Q: The target is the UPF0302 protein DCC39_06020 from Bacillales.

Target sequence: MNSSISIAEKKEFLKWFLKNYRFHKRECVWLINYFISDDLVMENLHFVEKAEYCPKAIILSTVCSNEVPFRFLKENIVTSDVEKSFHDIRLNPEEQVFVQLNFQHSNKNPQYSVVMEENPFLPESLHPTKQYEIWAGLILDEAVTSYREQCLYEKINEALDNKDKETFLKLTEQLKRERSSMQ

Starting minibinder: MSLSEKLTFVFSALKKELRRLGFSEPEIARIIRDIARELMRRLPDDASDEEIERAIREVIAERRQ

A: Every structure and binding outcome here is a prediction from computed models of the two proteins together, not a measurement.

Q: The first round makes Leu3→Asn and Lys15→Leu in the binder's first helix. What happens?

A: Predicted affinity is far lower than for the parent, the best design so far. Leu3 rests against target Lys108, while Lys15 touches target Ile5 and Val114 and hydrogen-bonds to the target backbone at Ser113, Val114 and Met116. Neither new residue holds a steady contact, and the binder shifts. A leucine side chain cannot donate those hydrogen bonds, which may explain part of the loss.

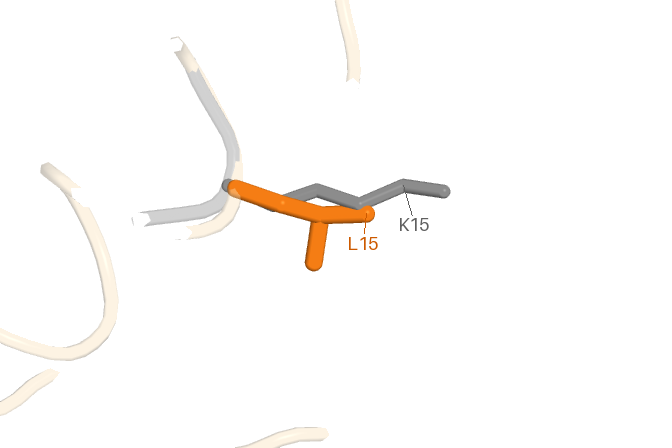
Lys15→Leu, with the old binder laid onto the new pose, the old side chain gray and the new orange; target residues, blue in close-ups, are too distant to draw here. In every panel, a dashed line is a polar contact in that particular model; the description keeps to bonds found in a majority of the models.

Q: What about Ala13→Ile in the first helix with Met40→Tyr in the second?

A: This design is expected to be a stronger binder and becomes the parent. Ile13 keeps alanine's contact with target Glu133 and also reaches target Ala136. Tyr40 still lies along target Lys108, Asn109 and Pro110, trading a backbone hydrogen bond to Lys108 for a hydrogen bond to target Ser113. Either the fuller packing or the new bond could be responsible.

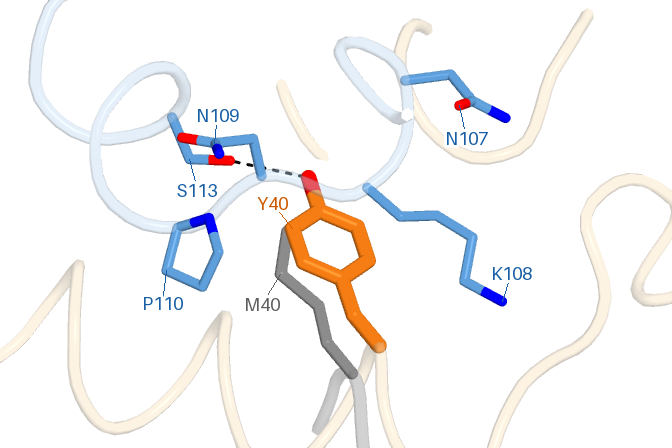
Met40→Tyr beside target Asn107, Lys108, Asn109, Pro110 and Ser113.

Q: On that parent, how does Val10→Ala fare with Ile56→Leu in the third helix?

A: It scores below the parent. Val10 meets target Tyr132, Trp135 and Ala136, and the shorter alanine loses Ala136. Leu56 keeps target Trp135 and Ile139 and adds Leu138, while binder Lys15 loses its bond to target Ser113. Alanine may underfill its site, although the pairing leaves the cause uncertain.

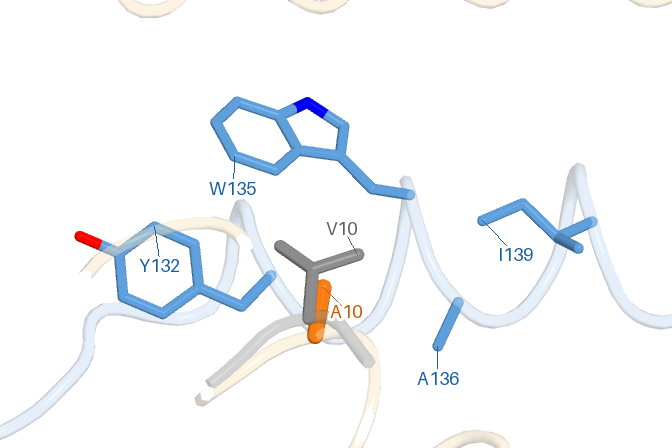
Val10→Ala with target Tyr132, Trp135, Ala136 and Ile139.

Q: And the neighbouring replacements Ser12→His and Ile13→Trp?

A: The predicted effect is negative. His12 sits against target Glu118 as serine does, and Trp13 retains target Glu133 but gives up Ala136. The extra bulk reaches no new partner at either position, and the rings may fit this surface less well than the smaller side chains.

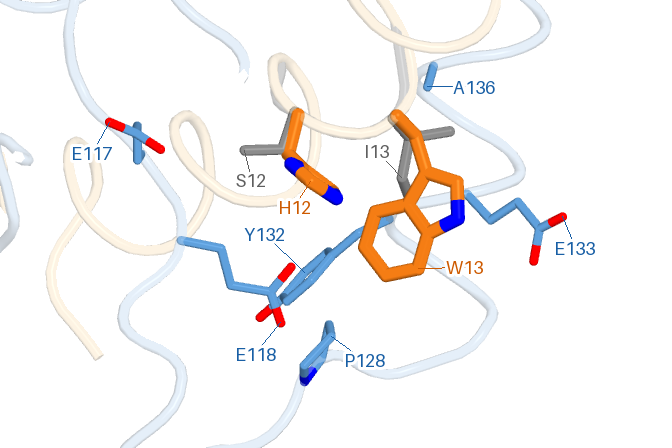
Ser12→His and Ile13→Trp near target Glu118, Tyr132, Glu133 and Ala136.

Q: What comes of Ser4→Asp in the first helix and Ile35→Met in the second?

A: The result is expected to be a much weaker binder. Binder Ser4 hydrogen-bonds to target Glu49, whereas aspartate loses that bond and puts one negative charge beside another. Met35 touches target Ile139 just as isoleucine does. Repulsion is a plausible cause, though other contacts also go, including that of binder Tyr40 with target Pro110.

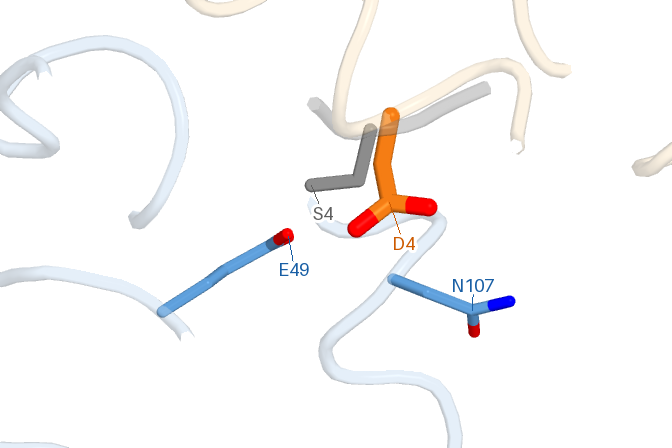
Ser4→Asp next to target Glu49 and Asn107.

Q: What does Glu53→Ser do by itself in the third helix?

A: Predicted affinity is lower. Both side chains touch target Trp135, and nothing changes elsewhere, so the contacts do not explain the drop. The longer glutamate may simply cover the ring better.

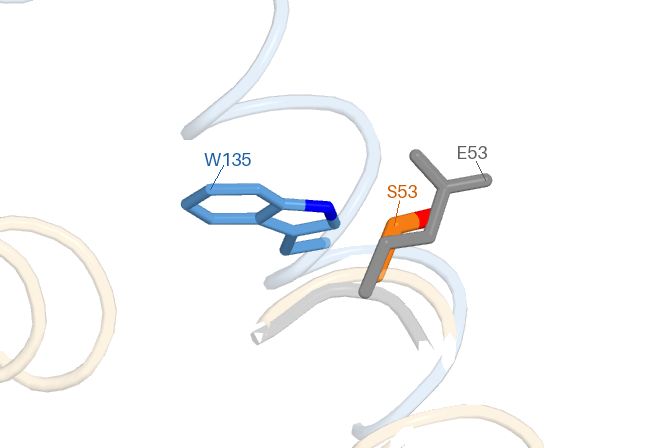
Glu53→Ser beside target Trp135.

Q: How about Ser4→Asn together with Glu5→Lys?

A: The pair scores below the parent. Asn4 stays against target Asn107 but lacks serine's hydrogen bond to target Glu49. Lys5 touches Glu49, giving up glutamate's salt bridge to target Lys50. Both variants at binder position 4 lose the same hydrogen bond, which suggests that it matters, though neither is tested alone.

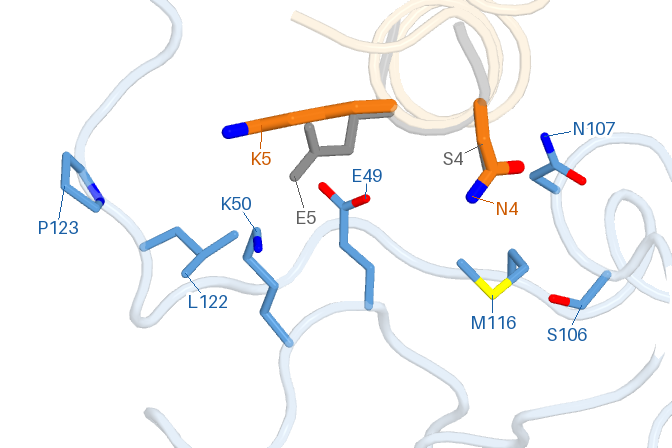
Ser4→Asn and Glu5→Lys among target residues including Glu49, Lys50 and Asn107.

Q: Where do Glu5→His and Ile56→Met leave things?

A: Predicted affinity is about the same, so the parent stays. Glu5 pairs with target Lys50 but also sits near the like-charged target Glu49. His5 leaves both to touch target Leu122 and hydrogen-bond to the backbone of target Leu126, perhaps an even exchange. Met56 preserves the contacts with target Trp135 and Ile139.

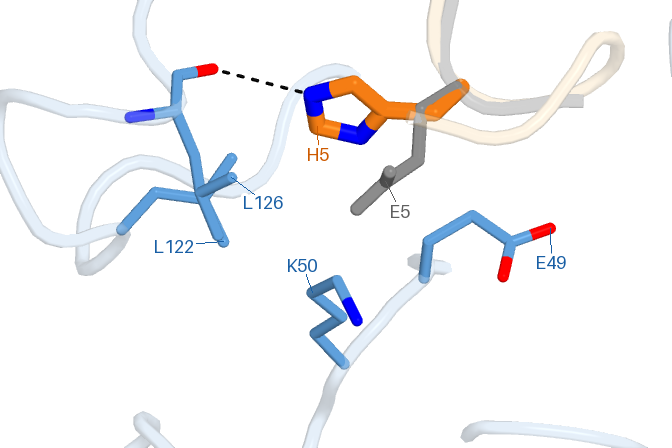
Glu5→His with target Glu49, Lys50, Leu122 and Leu126.

Q: What follows from Glu17→Arg in the first helix and Glu27→Gln in the second?

A: This design is expected to be a weaker binder. Position 17 still lies against target Leu140, and position 27 still only grazes target Tyr147, so local contacts offer little explanation. Farther away, binder Leu43 loses a backbone hydrogen bond to target Lys108, and binder Arg64 comes near the like-charged target Arg179.

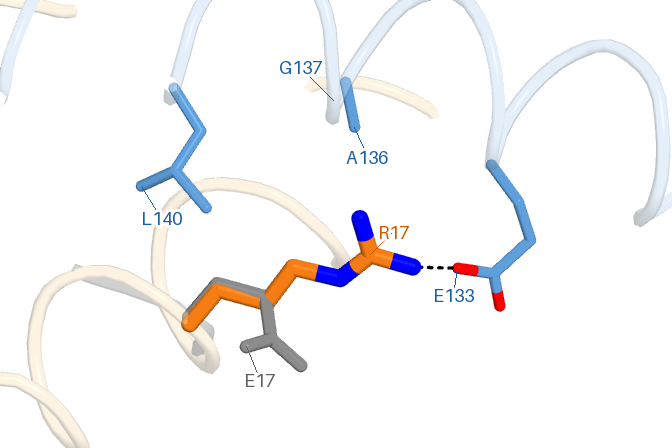
Glu17→Arg near target Glu133, Ala136, Gly137 and Leu140.

Q: The next round pairs Lys15→Arg with Leu21→Val, both in the first helix. How does it compare?

A: It scores above the parent, and both replacements carry forward. Arg15 keeps the contact with target Ile5 and the bonds to the target backbone at Ser113 and Val114, though not Met116. Val21, like leucine, only brushes target Leu140 and Val144. The gain is not obvious at either site. It may come from new packing elsewhere, such as binder Phe23 on target Ala143 and binder Tyr40 on target Asn107.

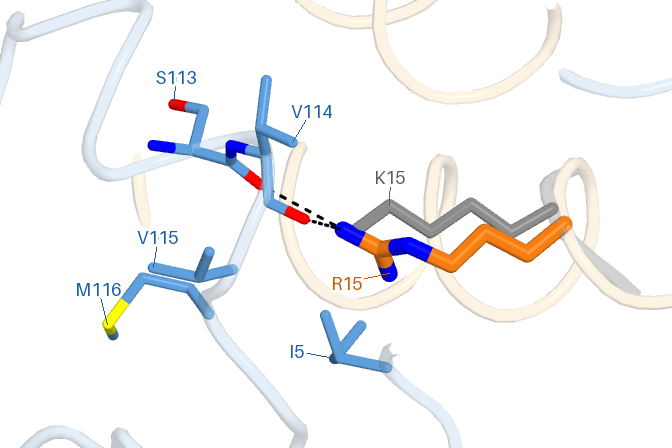
Lys15→Arg with target Ile5, Ser113, Val114, Val115 and Met116.

Q: What is the effect of Glu5→Leu alone?

A: The predicted effect is positive, making this the new parent. Leucine gives up the salt bridge to target Lys50, settles against target Leu122 and Leu126, and gains a backbone hydrogen bond to target Glu49. Nonpolar packing and relief from repulsion by Glu49 seem to outweigh the lost ion pair. Lysine and histidine also remove the negative charge, in paired rounds without a gain, but neither packs against both leucines.

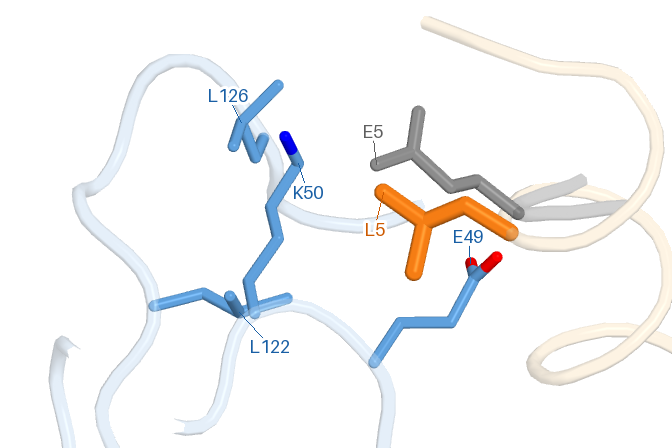
Glu5→Leu amid target Glu49, Lys50, Leu122 and Leu126.

Q: And Val10→Ile with Ala36→Leu in the second helix?

A: Predicted affinity is far lower. Ile10 keeps valine's partners, target Tyr132, Trp135 and Ala136. Ala36 lies against target Pro110, but Leu36 meets target Ser113 instead. Binder Phe11 loses Ser113, and binder Ile35 loses target Ile139. Added bulk at either position may disturb a close fit.

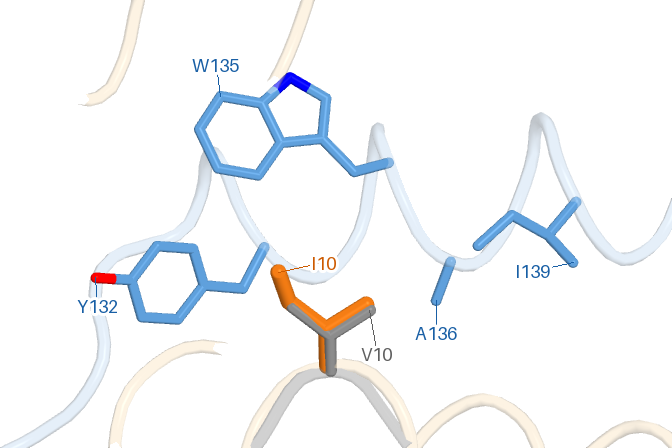
Val10→Ile facing target Tyr132, Trp135, Ala136 and Ile139.

Q: How do Phe11→Lys in the first helix and Arg57→Phe in the third turn out?

A: They score below the parent. Lys11 keeps the contact with target Ser113 and adds hydrogen bonds to its side chain and backbone, while Phe57 touches target Leu138 as arginine does. Binder Ala36 and Tyr40 both lose target Pro110. The new bonds may not repay the lost packing or the cost of drawing a charge out of water.

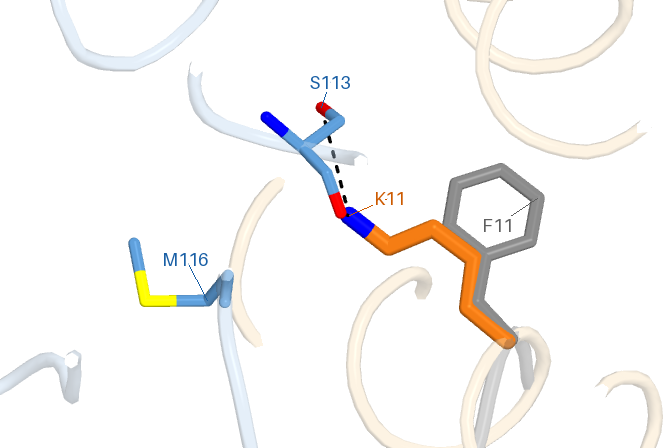
Phe11→Lys beside target Ser113 and Met116.

Q: What about Arg19→Leu late in the first helix and Phe23→Ile in the following loop?

A: The predicted effect is roughly neutral, and neither is kept. Leu19 swaps a hydrogen bond to the backbone of target Ser4 for simple contact. Ile23 holds target Tyr147 but loses Ala143 and Val144. Gains elsewhere, including a hydrogen bond from binder Glu25 to target Ser6, may compensate.

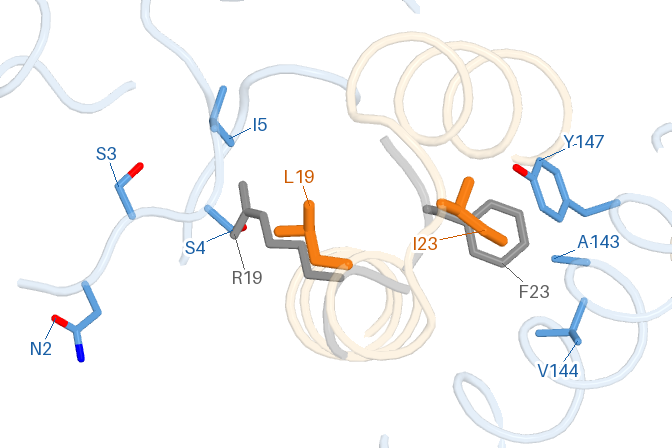
Arg19→Leu and Phe23→Ile with target residues including Ser4, Ala143, Val144 and Tyr147.

Q: What happens with Glu17→Met on its own?

A: It scores about level with the parent, which stays. Methionine keeps target Leu140 and also reaches target Ala136 and Gly137. Touching more of the target does not necessarily raise predicted affinity, and a negative charge appears unnecessary here.

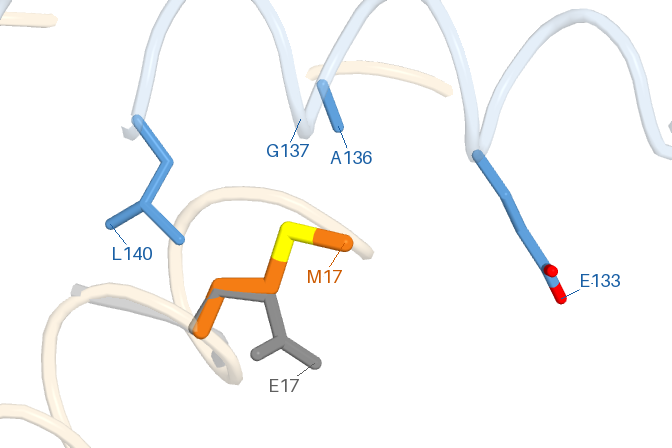
Glu17→Met alongside target Glu133, Ala136, Gly137 and Leu140.

Q: How does Arg19→Phe do with Arg63→Tyr in the third helix?

A: The design is expected to be a weaker binder. Phe19 loses the bond to the backbone of target Ser4 and finds no lasting partner. Tyr63 remains against target Glu142 but cannot form arginine's salt bridge. Either loss could matter, even though binder Arg64 now pairs with Glu142.

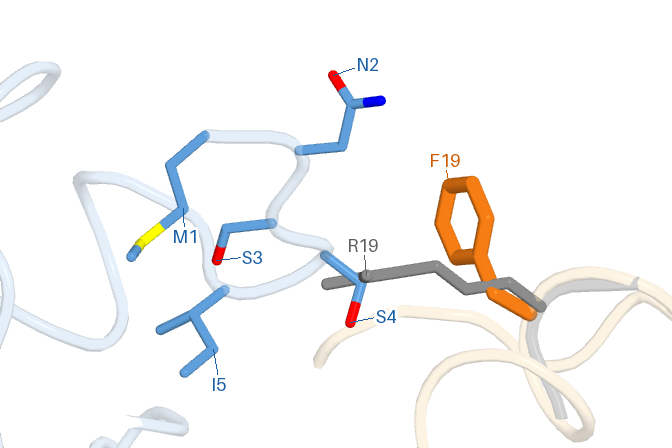
Arg19→Phe near target Met1, Asn2, Ser3, Ser4 and Ile5.

Q: And Glu27→Thr with Arg63→Asn?

A: Predicted affinity is essentially unchanged, so the parent stands. Thr27 loses only a marginal contact with target Tyr147. Asn63 exchanges the salt bridge for hydrogen bonds to target Glu142 and Ser146, and binder Arg64 again pairs with Glu142. Hydrogen bonding, which Tyr63 does not achieve, may be an adequate substitute.

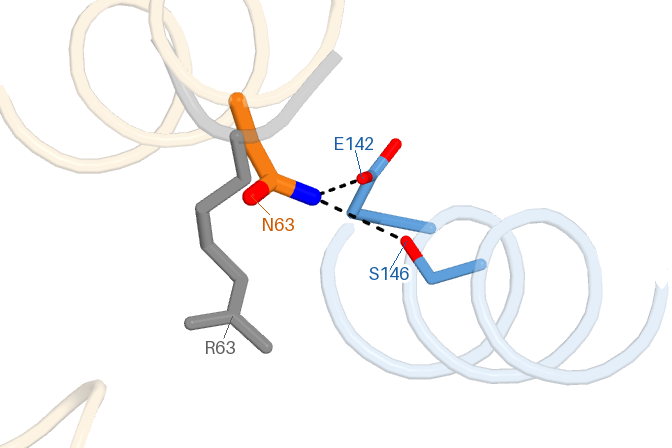
Arg63→Asn with target Glu142 and Ser146.

Q: Which design is best overall?

A: It carries Glu5→Leu, Ala13→Ile, Lys15→Arg, Leu21→Val and Met40→Tyr. Its predicted affinity is far higher than the starting design's, and its interface is modelled with confidence.

Its sequence is: MSLSLKLTFVFSILRKELRRVGFSEPEIARIIRDIARELYRRLPDDASDEEIERAIREVIAERRQ

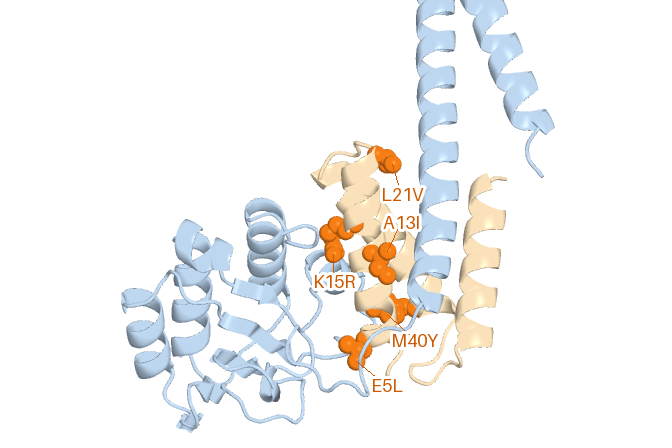
The whole final complex, with the target pale blue, the binder pale orange and the side chains that differ from the start as orange spheres.

Q: What does this target want from a binder?

A: The predictions favor a largely nonpolar face against the target helix from Tyr132 to Tyr147, supplied by binder Val10, Ile13, Leu14, Leu18, Phe23, Ile35, Ile52, Ile56 and Ile60. They also favor leucine at binder position 5, against target Leu122 and Leu126, and glutamate over serine at binder position 53, beside target Trp135. Those two preferences rest on single replacements.

With less certainty, paired rounds favor hydrogen-bond donors on the binder: serine at 4 for target Glu49, arginine or lysine at 15 for the target backbone around Val114, tyrosine at 40 for target Ser113, and arginine or asparagine at 63 for target Glu142. Binder positions 17, 23, 27 and 56 tolerate some change.

With the same caution, the predictions favor avoiding a negative charge near target Glu49 and, on the binder, leucine at 15, lysine at 11, a change of size at 10, extra bulk at 36, and large rings at 13, 19 or 63.